Designing a minibinder against a transglutaminase-like protein

The target was a transglutaminase-like domain-containing protein from Alphaproteobacteria, possibly one domain of a longer chain.

Target sequence: MQLKVRHTTRYRYDVPLANAMQQLRLTPEDGPSQKVVEWEIDAPGIARATTYKDAFGNRVHMVSRSEPVEDVEITATGIVDTVNTDGVLGHEPDAVVPPRLYTRVTPLTQSNQAIRRLATHAETHDRISGFHALMHAIREKVDYKIGVTETHAPAASALAAGEGVCQDHAHIFIAATRSIGVPARYVSGYLLLEDEQASEAHHAWAEVLIEGLGWTAFDVSNAICPTDRYVRLTTGLDSRSAAPIRGIRFGGLEENLQVEVDVSQAAFQQQQ

The starting binder was a 74-residue miniprotein: MKKFVEELSDDIFVAKVAEDIIEVIIPDADDIEDEKEVEKLVKKLQKKYPKEKPKIFIVDLLKEGGGIYVTDPD

Here is the predicted structure of the unmutated complex.
Amino acid sequence: MQLKVRHTTRYRYDVPLANAMQQLRLTPEDGPSQKVVEWEIDAPGIARATTYKDAFGNRVHMVSRSEPVEDVEITATGIVDTVNTDGVLGHEPDAVVPPRLYTRVTPLTQSNQAIRRLATHAETHDRISGFHALMHAIREKVDYKIGVTETHAPAASALAAGEGVCQDHAHIFIAATRSIGVPARYVSGYLLLEDEQASEAHHAWAEVLIEGLGWTAFDVSNAICPTDRYVRLTTGLDSRSAAPIRGIRFGGLEENLQVEVDVSQAAFQQQQ
Amino acid sequence: MKKFVEELSDDIFVAKVAEDIIEVIIPDADDIEDEKEVEKLVKKLQKKYPKEKPKIFIVDLLKEGGGIYVTDPD
């Protein structure tokens, strides 16, 4: 499938900041489920950005501005060819981060007794069936609902509330998975919505390292393994380290952050 | 240049991701309240790579969306 993405982020600062710096993790990379056809970032300072891959394999543009500004607009646009792998991405033998880093507890992914009880679903001989059961069990306990959890609520708090968004669902899945010693990571990306889907086009889910199979993706919010409707953008330990845009040094007051994401199926291209 | 990761302690990982860029990954960053310990770590890394003079980013540290980076003085 060929997916067209437009991702616009707008910042409004009450106090304009000089020497502001941002890390932009807004470039998807090629992988088993996707190939980037074209991609462009429009942002202040992008032409002079330092670029590198971070420890998690994300493409980073480090942008800076020396002049104080009140408004910043960052737009990422492009086309990605996607394929359905039934969530299976495979092993990453050349990855910088060793799998054991993805077993570490973060503040957003701490477990508790309730999360450990959920994790028992994945403690089966058939790991794949176990993680599907875990995904469904979480979705049954935690309704998808916008505006009911804080942006950085821990997994245990979201589980206790019984409501949350894709970020909360992913954090609960990751916390449960790590509590049984299995590497898990947070993924941010884009989703081509179907009619009557509750989730949003800017989406998040989890990946789990299953022995013998490799990294395998689970979208708790939609209760499926990601398909060719999904674009992977960033990976990390949780939503903080996988954040597409991060302020560095003197992180300014970002009172008015607005994000708009449009994902559509691209028109068929004429063959040349 | 070869990328690598090194575990300094149970919860501190150091990744050299470019010739002049080091990332410090601290999964449970909420337990780090002593900025002196961060400063000691940065100075230790600067001494380890004196020719590269790396920018050092601390991933997941502290204040909302921010990392600490150290620029080389002119």

The site spanned strands, loops and a short helical stretch of the target. It offered nonpolar side chains, including Y52, V96, P98 and L101, among arginines such as R25, R100, R104 and R246. Every structure and effect on binding here was a computed prediction, and none was measured. Each candidate was built from, and compared with, the best design so far, called the incumbent. Mutations always refer to the binder.

The first candidate combined K3->E and D10->Y, both in loops. K3 had rested on target V96, while D10 had no steady partner. Predicted affinity worsened. Y10 reached target R104, but E3 hardly met V96, suggesting that the shorter, acidic side chain gave up a useful contact.

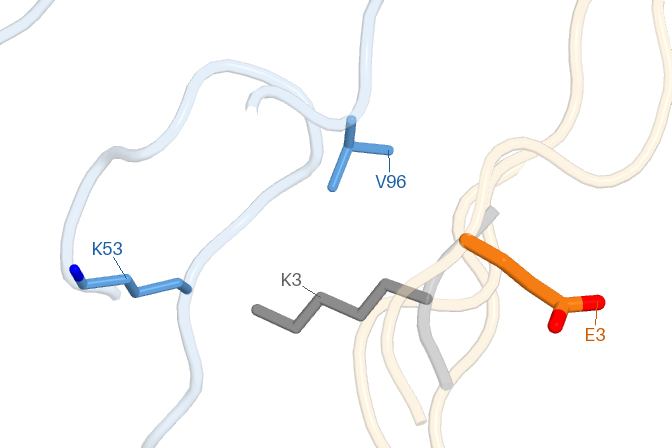
K3->E near target K53 and V96, with the old side chain gray, the new one orange and target residues blue. Each close-up shows one of several predicted models, with close polar atoms joined by dashes; only those that persist from model to model count as bonds in the text.

Next came K3->R and D11->N. K3 had lain against target V96, and loop residue D11 had formed a salt bridge with target R104. Modelled binding was enhanced, and this became the incumbent. N11 hydrogen-bonded to R104, while R3 kept V96 and added hydrogen bonds to the target backbone at K53 and D54. Arginine's long reach and multiple donors plausibly helped.

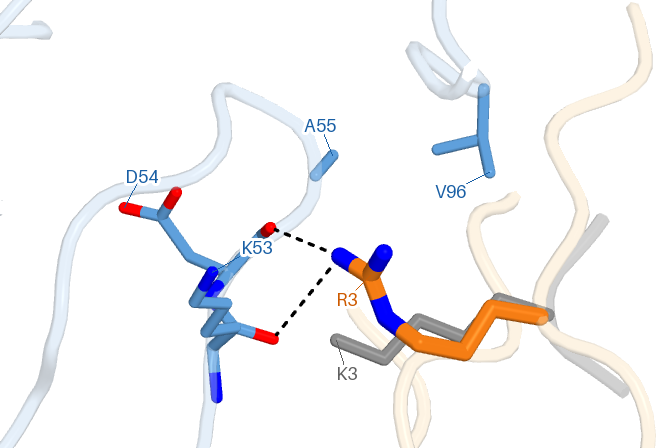
K3->R beside target K53, D54, A55 and V96.

L62->M and G66->A altered a loop where L62 had made a backbone hydrogen bond to target R240 and G66 had grazed target R246 and G251. The computed hold stayed about as it was, and neither was kept. M62 preserved that bond, which needs no particular side chain, and added contact with target P107 to no evident advantage.

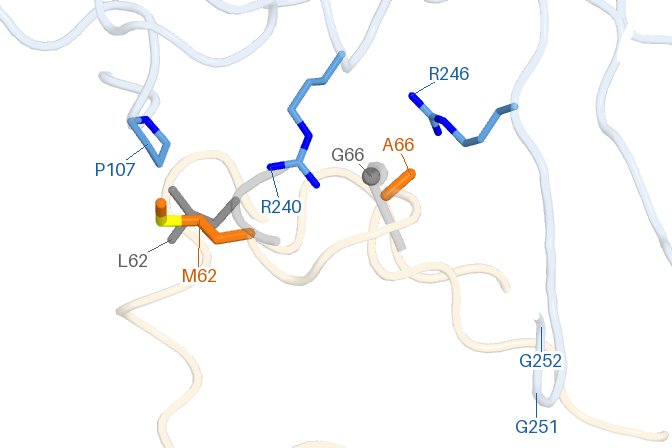
G66->A and L62->M with target P107, R240, R246, G251 and G252.

F13->D was then paired with L62->M. From the second strand, F13 had packed against target L101 and R104, while L62 had bonded to the R240 backbone. This was likely a large setback, with no reliable binding pose predicted. Since M62 had just been tolerated, suspicion fell on replacing an aromatic ring with a small charged group beside leucine.

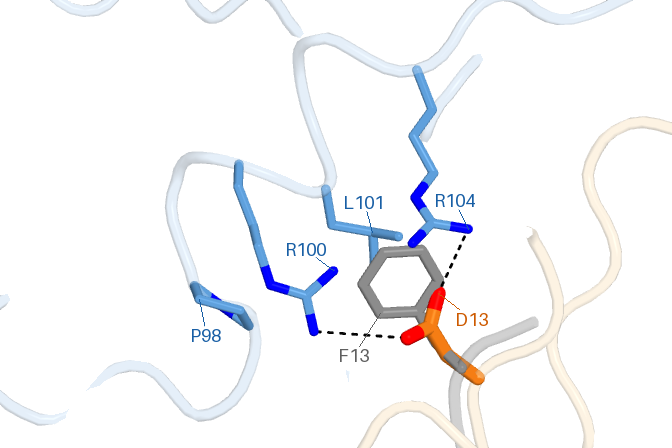
F13->D near target P98, R100, L101 and R104.

Another candidate joined F13->W to D60->E. F13 had covered target L101 and R104, and D60, on the fourth strand, had only brushed target R246. For predicted binding the pair was beneficial, and both were carried forward. W13 spread onto target P98 and R100 as well, and E60 formed a salt bridge with R246. A broader ring and a longer acid could each have contributed.

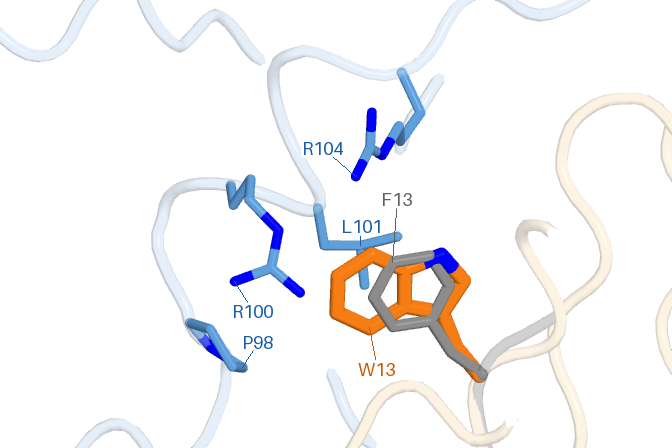
F13->W against target P98, R100, L101 and R104.

N11->Y came with E23->N. N11 had leaned on target R104. E23, on the third strand, had paired with target R25 and hydrogen-bonded to the A55 backbone, despite the nearby negative charge of target D54. Predicted affinity fell sharply, and no dependable pose emerged. Lost polar contacts at 23 or crowding at 11 might have been responsible.

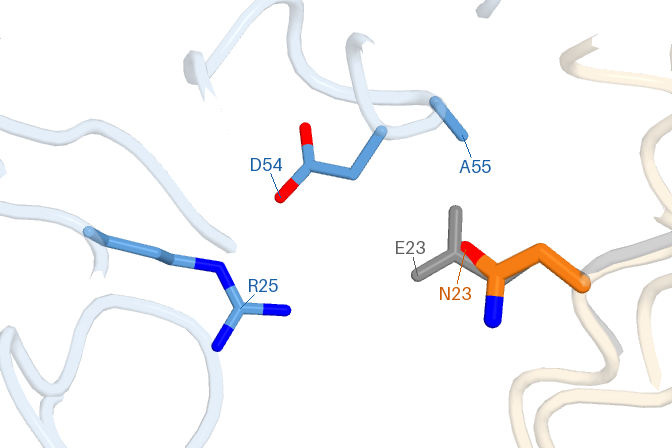
E23->N near target R25, D54 and A55.

V5->Q and E60->D were examined together. V5, on the first strand, had nestled among target A55, V96, V97 and P98, and E60 had bridged to target R246. Modelled binding was greatly diminished. The pose shifted, Q5 found no stable contact, and D60 sat by target S241, close to the like-charged D238. Glutamine probably suited the nonpolar patch poorly, while aspartate fell short of the salt bridge.

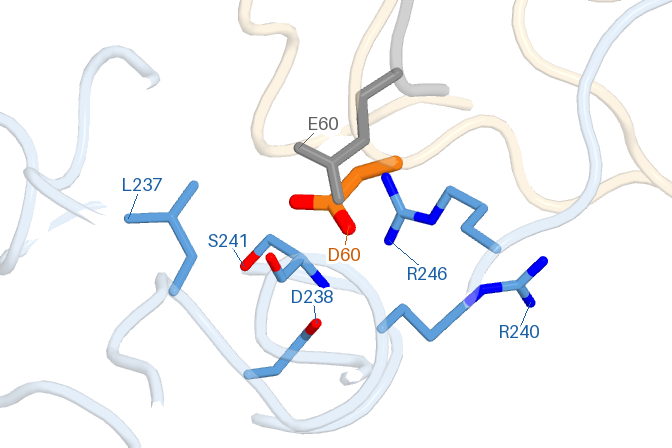
E60->D with target L237, D238, R240, S241 and R246, the old binder overlaid on the new pose.

N11->L and E60->D changed the residues that had met target R104 and R246, respectively. The expected hold became much looser, with no convincing pose. Losing a polar group beside one arginine and reach toward the other may have compounded.

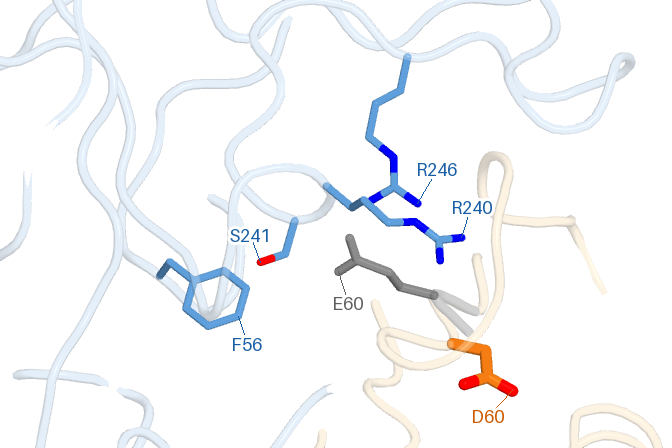
E60->D near target F56, R240, S241 and R246.

E7->Y and E60->Q replaced two acids. E7, on the first strand, had formed salt bridges with target R100 and R104, as E60 had with R246. The prediction was a major setback. Y7 still packed against R100 and hydrogen-bonded to it, but Q60 merely skimmed R246. Glutamine has glutamate's length, so charge seemed to matter too, although position 7 shared the suspicion.

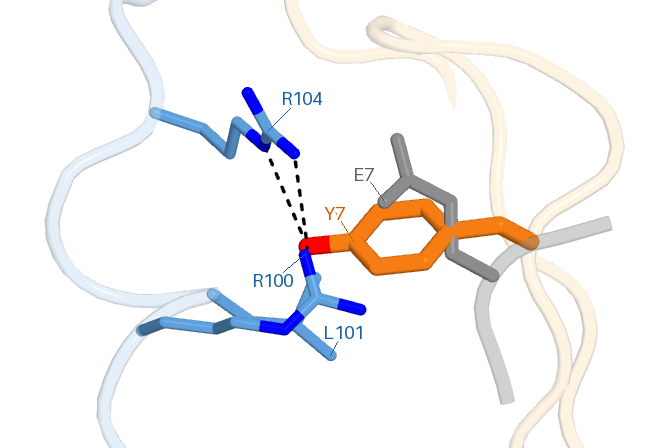
E7->Y beside target R100, L101 and R104.

E23->K and E60->L removed the acids that had paired with target R25 and R246. For computed binding this was highly detrimental, and no pose could be trusted. Lysine would presumably repel R25, and leucine could not balance the charge of R246.

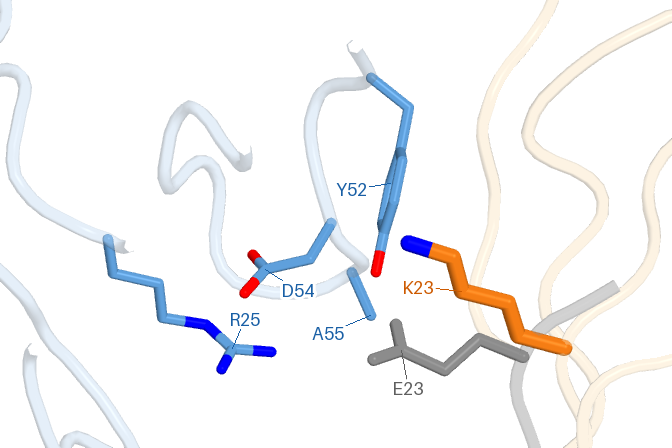
E23->K overlaid on the incumbent's pose, near target R25, Y52, D54 and A55.

N11->D and E60->D restored two starting residues, where N11 had touched target R104 and E60 had bridged to R246. Predicted affinity declined. D11 regained its salt bridge, but D60 made only a backbone hydrogen bond with R246, and binder V5 and W13 both lost target P98. This suggested that W13 alone had not accounted for the earlier gain.

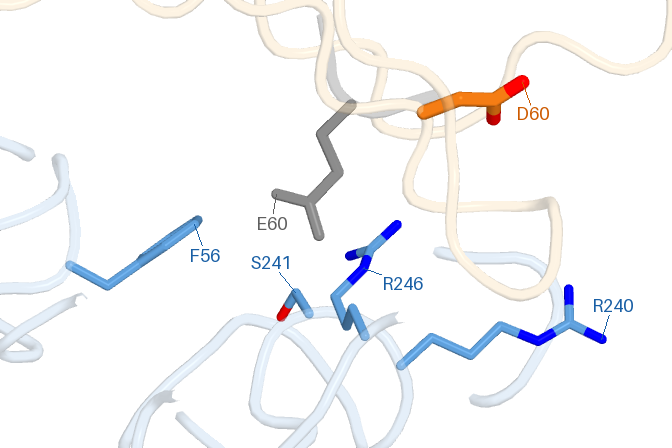
E60->D with target F56, R240, S241 and R246.

F4->W and K63->G concerned two marginal residues. F4 had grazed target V96, and loop residue K63 had grazed target P107 and R240. Modelled binding was enhanced, giving a new incumbent. W4 remained marginal, but G63 and G66 made backbone hydrogen bonds to R240. Binder L62 gained target T106 and binder E35 gained target F250, although E23 lost its salt bridge. Glycine perhaps let the loop settle closer while removing a positive charge near arginine, though its effect was not isolated.

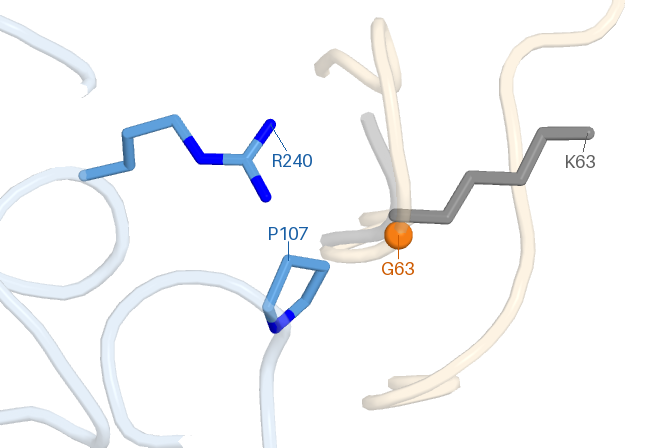
K63->G near target P107 and R240.

R3->W accompanied E7->Q. R3 had touched target V96 and bonded to the K53 and D54 backbone, while E7 had paired with target R100 and R104. The predicted hold was far looser, with no credible pose. Tryptophan could hardly reproduce arginine's hydrogen bonds, and glutamine could form no salt bridges, so either might have hurt.

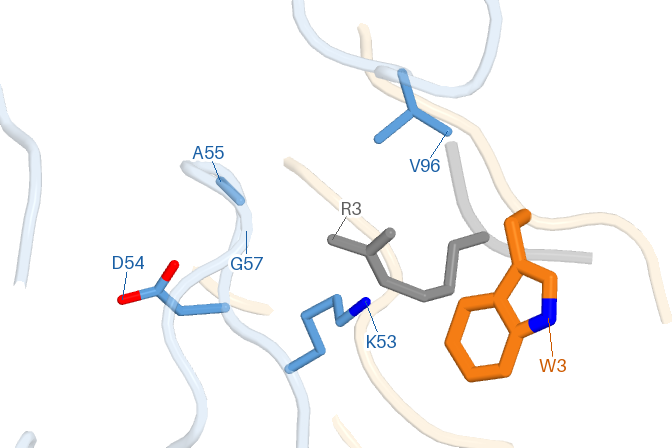
R3->W overlaid on the incumbent's pose, near target K53, D54, A55, G57 and V96.

V5->T and E7->P both lay in the first strand, where V5 had occupied the patch around target V96 and E7 had engaged R100 and R104. The result was likely a wash, and the incumbent stayed. T5, shaped like valine, retained V96 and P98 and hydrogen-bonded to the V96 backbone. P7 lost both salt bridges, but binder D10 picked up R104, possibly compensating. E7 thus appeared dispensable here, pointing to position 3 in the previous candidate.

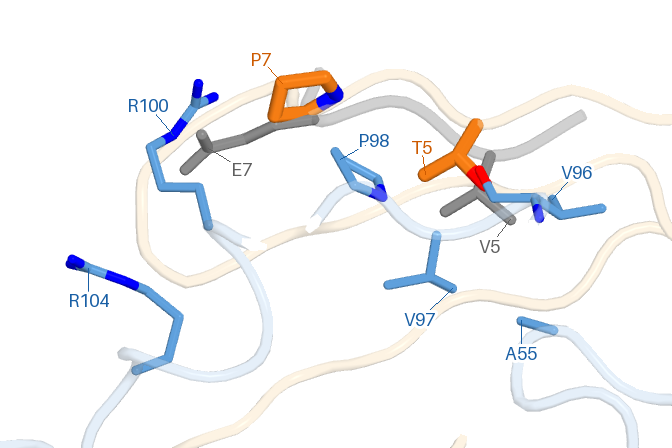
V5->T and E7->P with target A55, V96, V97, P98, R100 and R104.

E23->D was combined with P27->I. E23 had bonded to the target's A55 backbone, close to D54, and loop residue P27 had packed against target R104 and L237. For predicted binding this was severely detrimental, leaving no reliable pose. A shorter acid might have missed the hydrogen bond, or losing proline might have reshaped the loop.

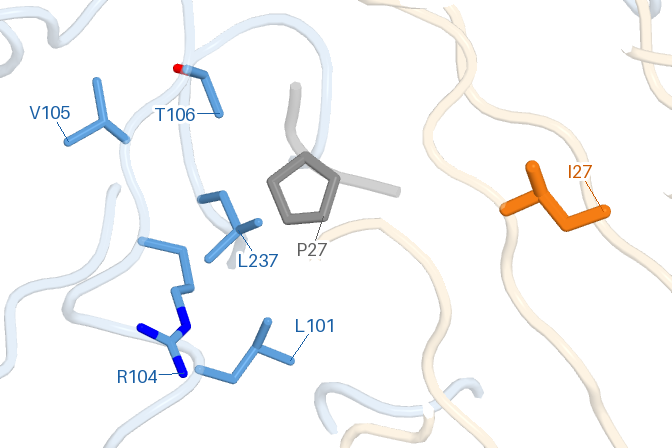
P27->I overlaid on the incumbent's pose, near target L101, R104, V105, T106 and L237.

P27->D and E64->M changed loop residues that had rested on the target, P27 on R104 and L237 and E64 on P107. Computed affinity worsened. D27 formed a salt bridge with R104 and M64 reached target H152 and R240, but their contacts with L237 and P107 disappeared, and binder V5 lost target A55 and V97. The new contacts apparently did not repay the lost packing.

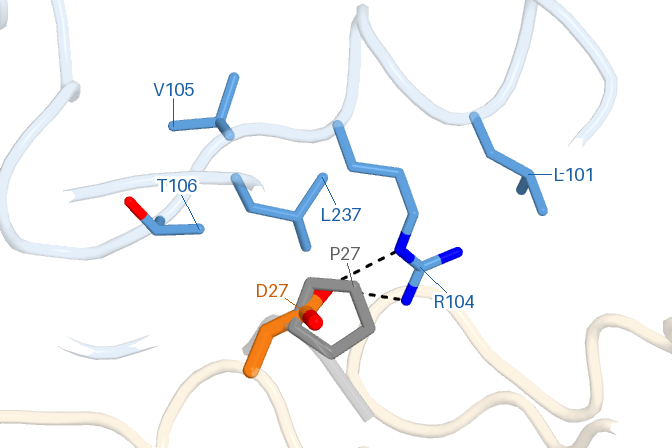
P27->D beside target L101, R104, V105, T106 and L237.

V17->W was examined with G67->S. V17, on the second strand, had packed against target Y52 and D54, and G67 had lightly touched target R246 and R249. Modelled binding was greatly diminished. S67 changed little, but W17 left Y52 for target K53, D54, A55 and V96, while binder R3 lost V96 and its bond to D54. The large ring probably intruded on the space R3 had used.

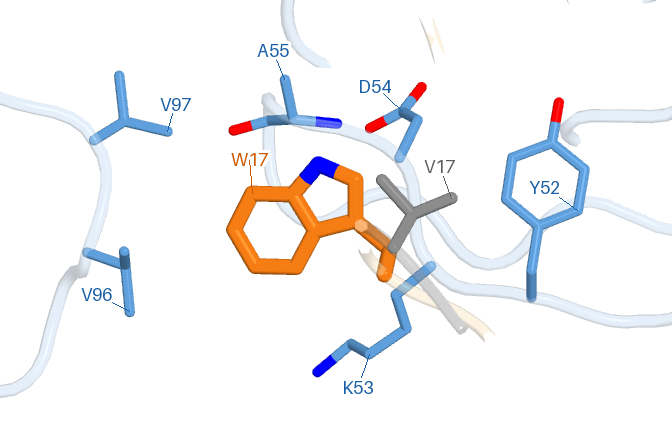
V17->W among target Y52, K53, D54, A55, V96 and V97.

The best design overall carried K3->R, F4->W, D11->N, F13->W, D60->E and K63->G. It was predicted to bind far better than the start, with a confidently modelled interface.

Final sequence: MKRWVEELSDNIWVAKVAEDIIEVIIPDADDIEDEKEVEKLVKKLQKKYPKEKPKIFIVELLGEGGGIYVTDPD

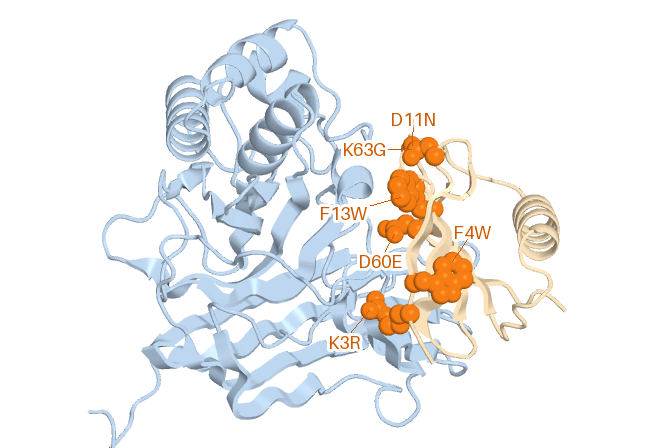
The final complex, with the target pale blue, the binder pale orange and side chains that differ from the start as orange spheres.

Because mutations came in pairs, the lessons for single positions remained inferences. The predictions favored arginine at binder position 3 against the target's K53 and D54 backbone, a compact branched residue at 5 by target V96 and P98, and a large aromatic at 13 over target L101 and R104. They favored glutamate at 60, with the length and charge to pair with target R246, and glycine at 63 in the loop beside target R240. Binder N11, V17, E23 and P27 seemed best kept, while positions 7, 62 and 66 tolerated some change. Binder I68, Y69 and V70 also lay along target R246 to F250 but went untested. The predictions argued against bulk at 3, 11 or 17, an acid at 3 or 13, shortening or neutralizing either E23 or E60, and trading nonpolar packing for a salt bridge simply because an arginine was near.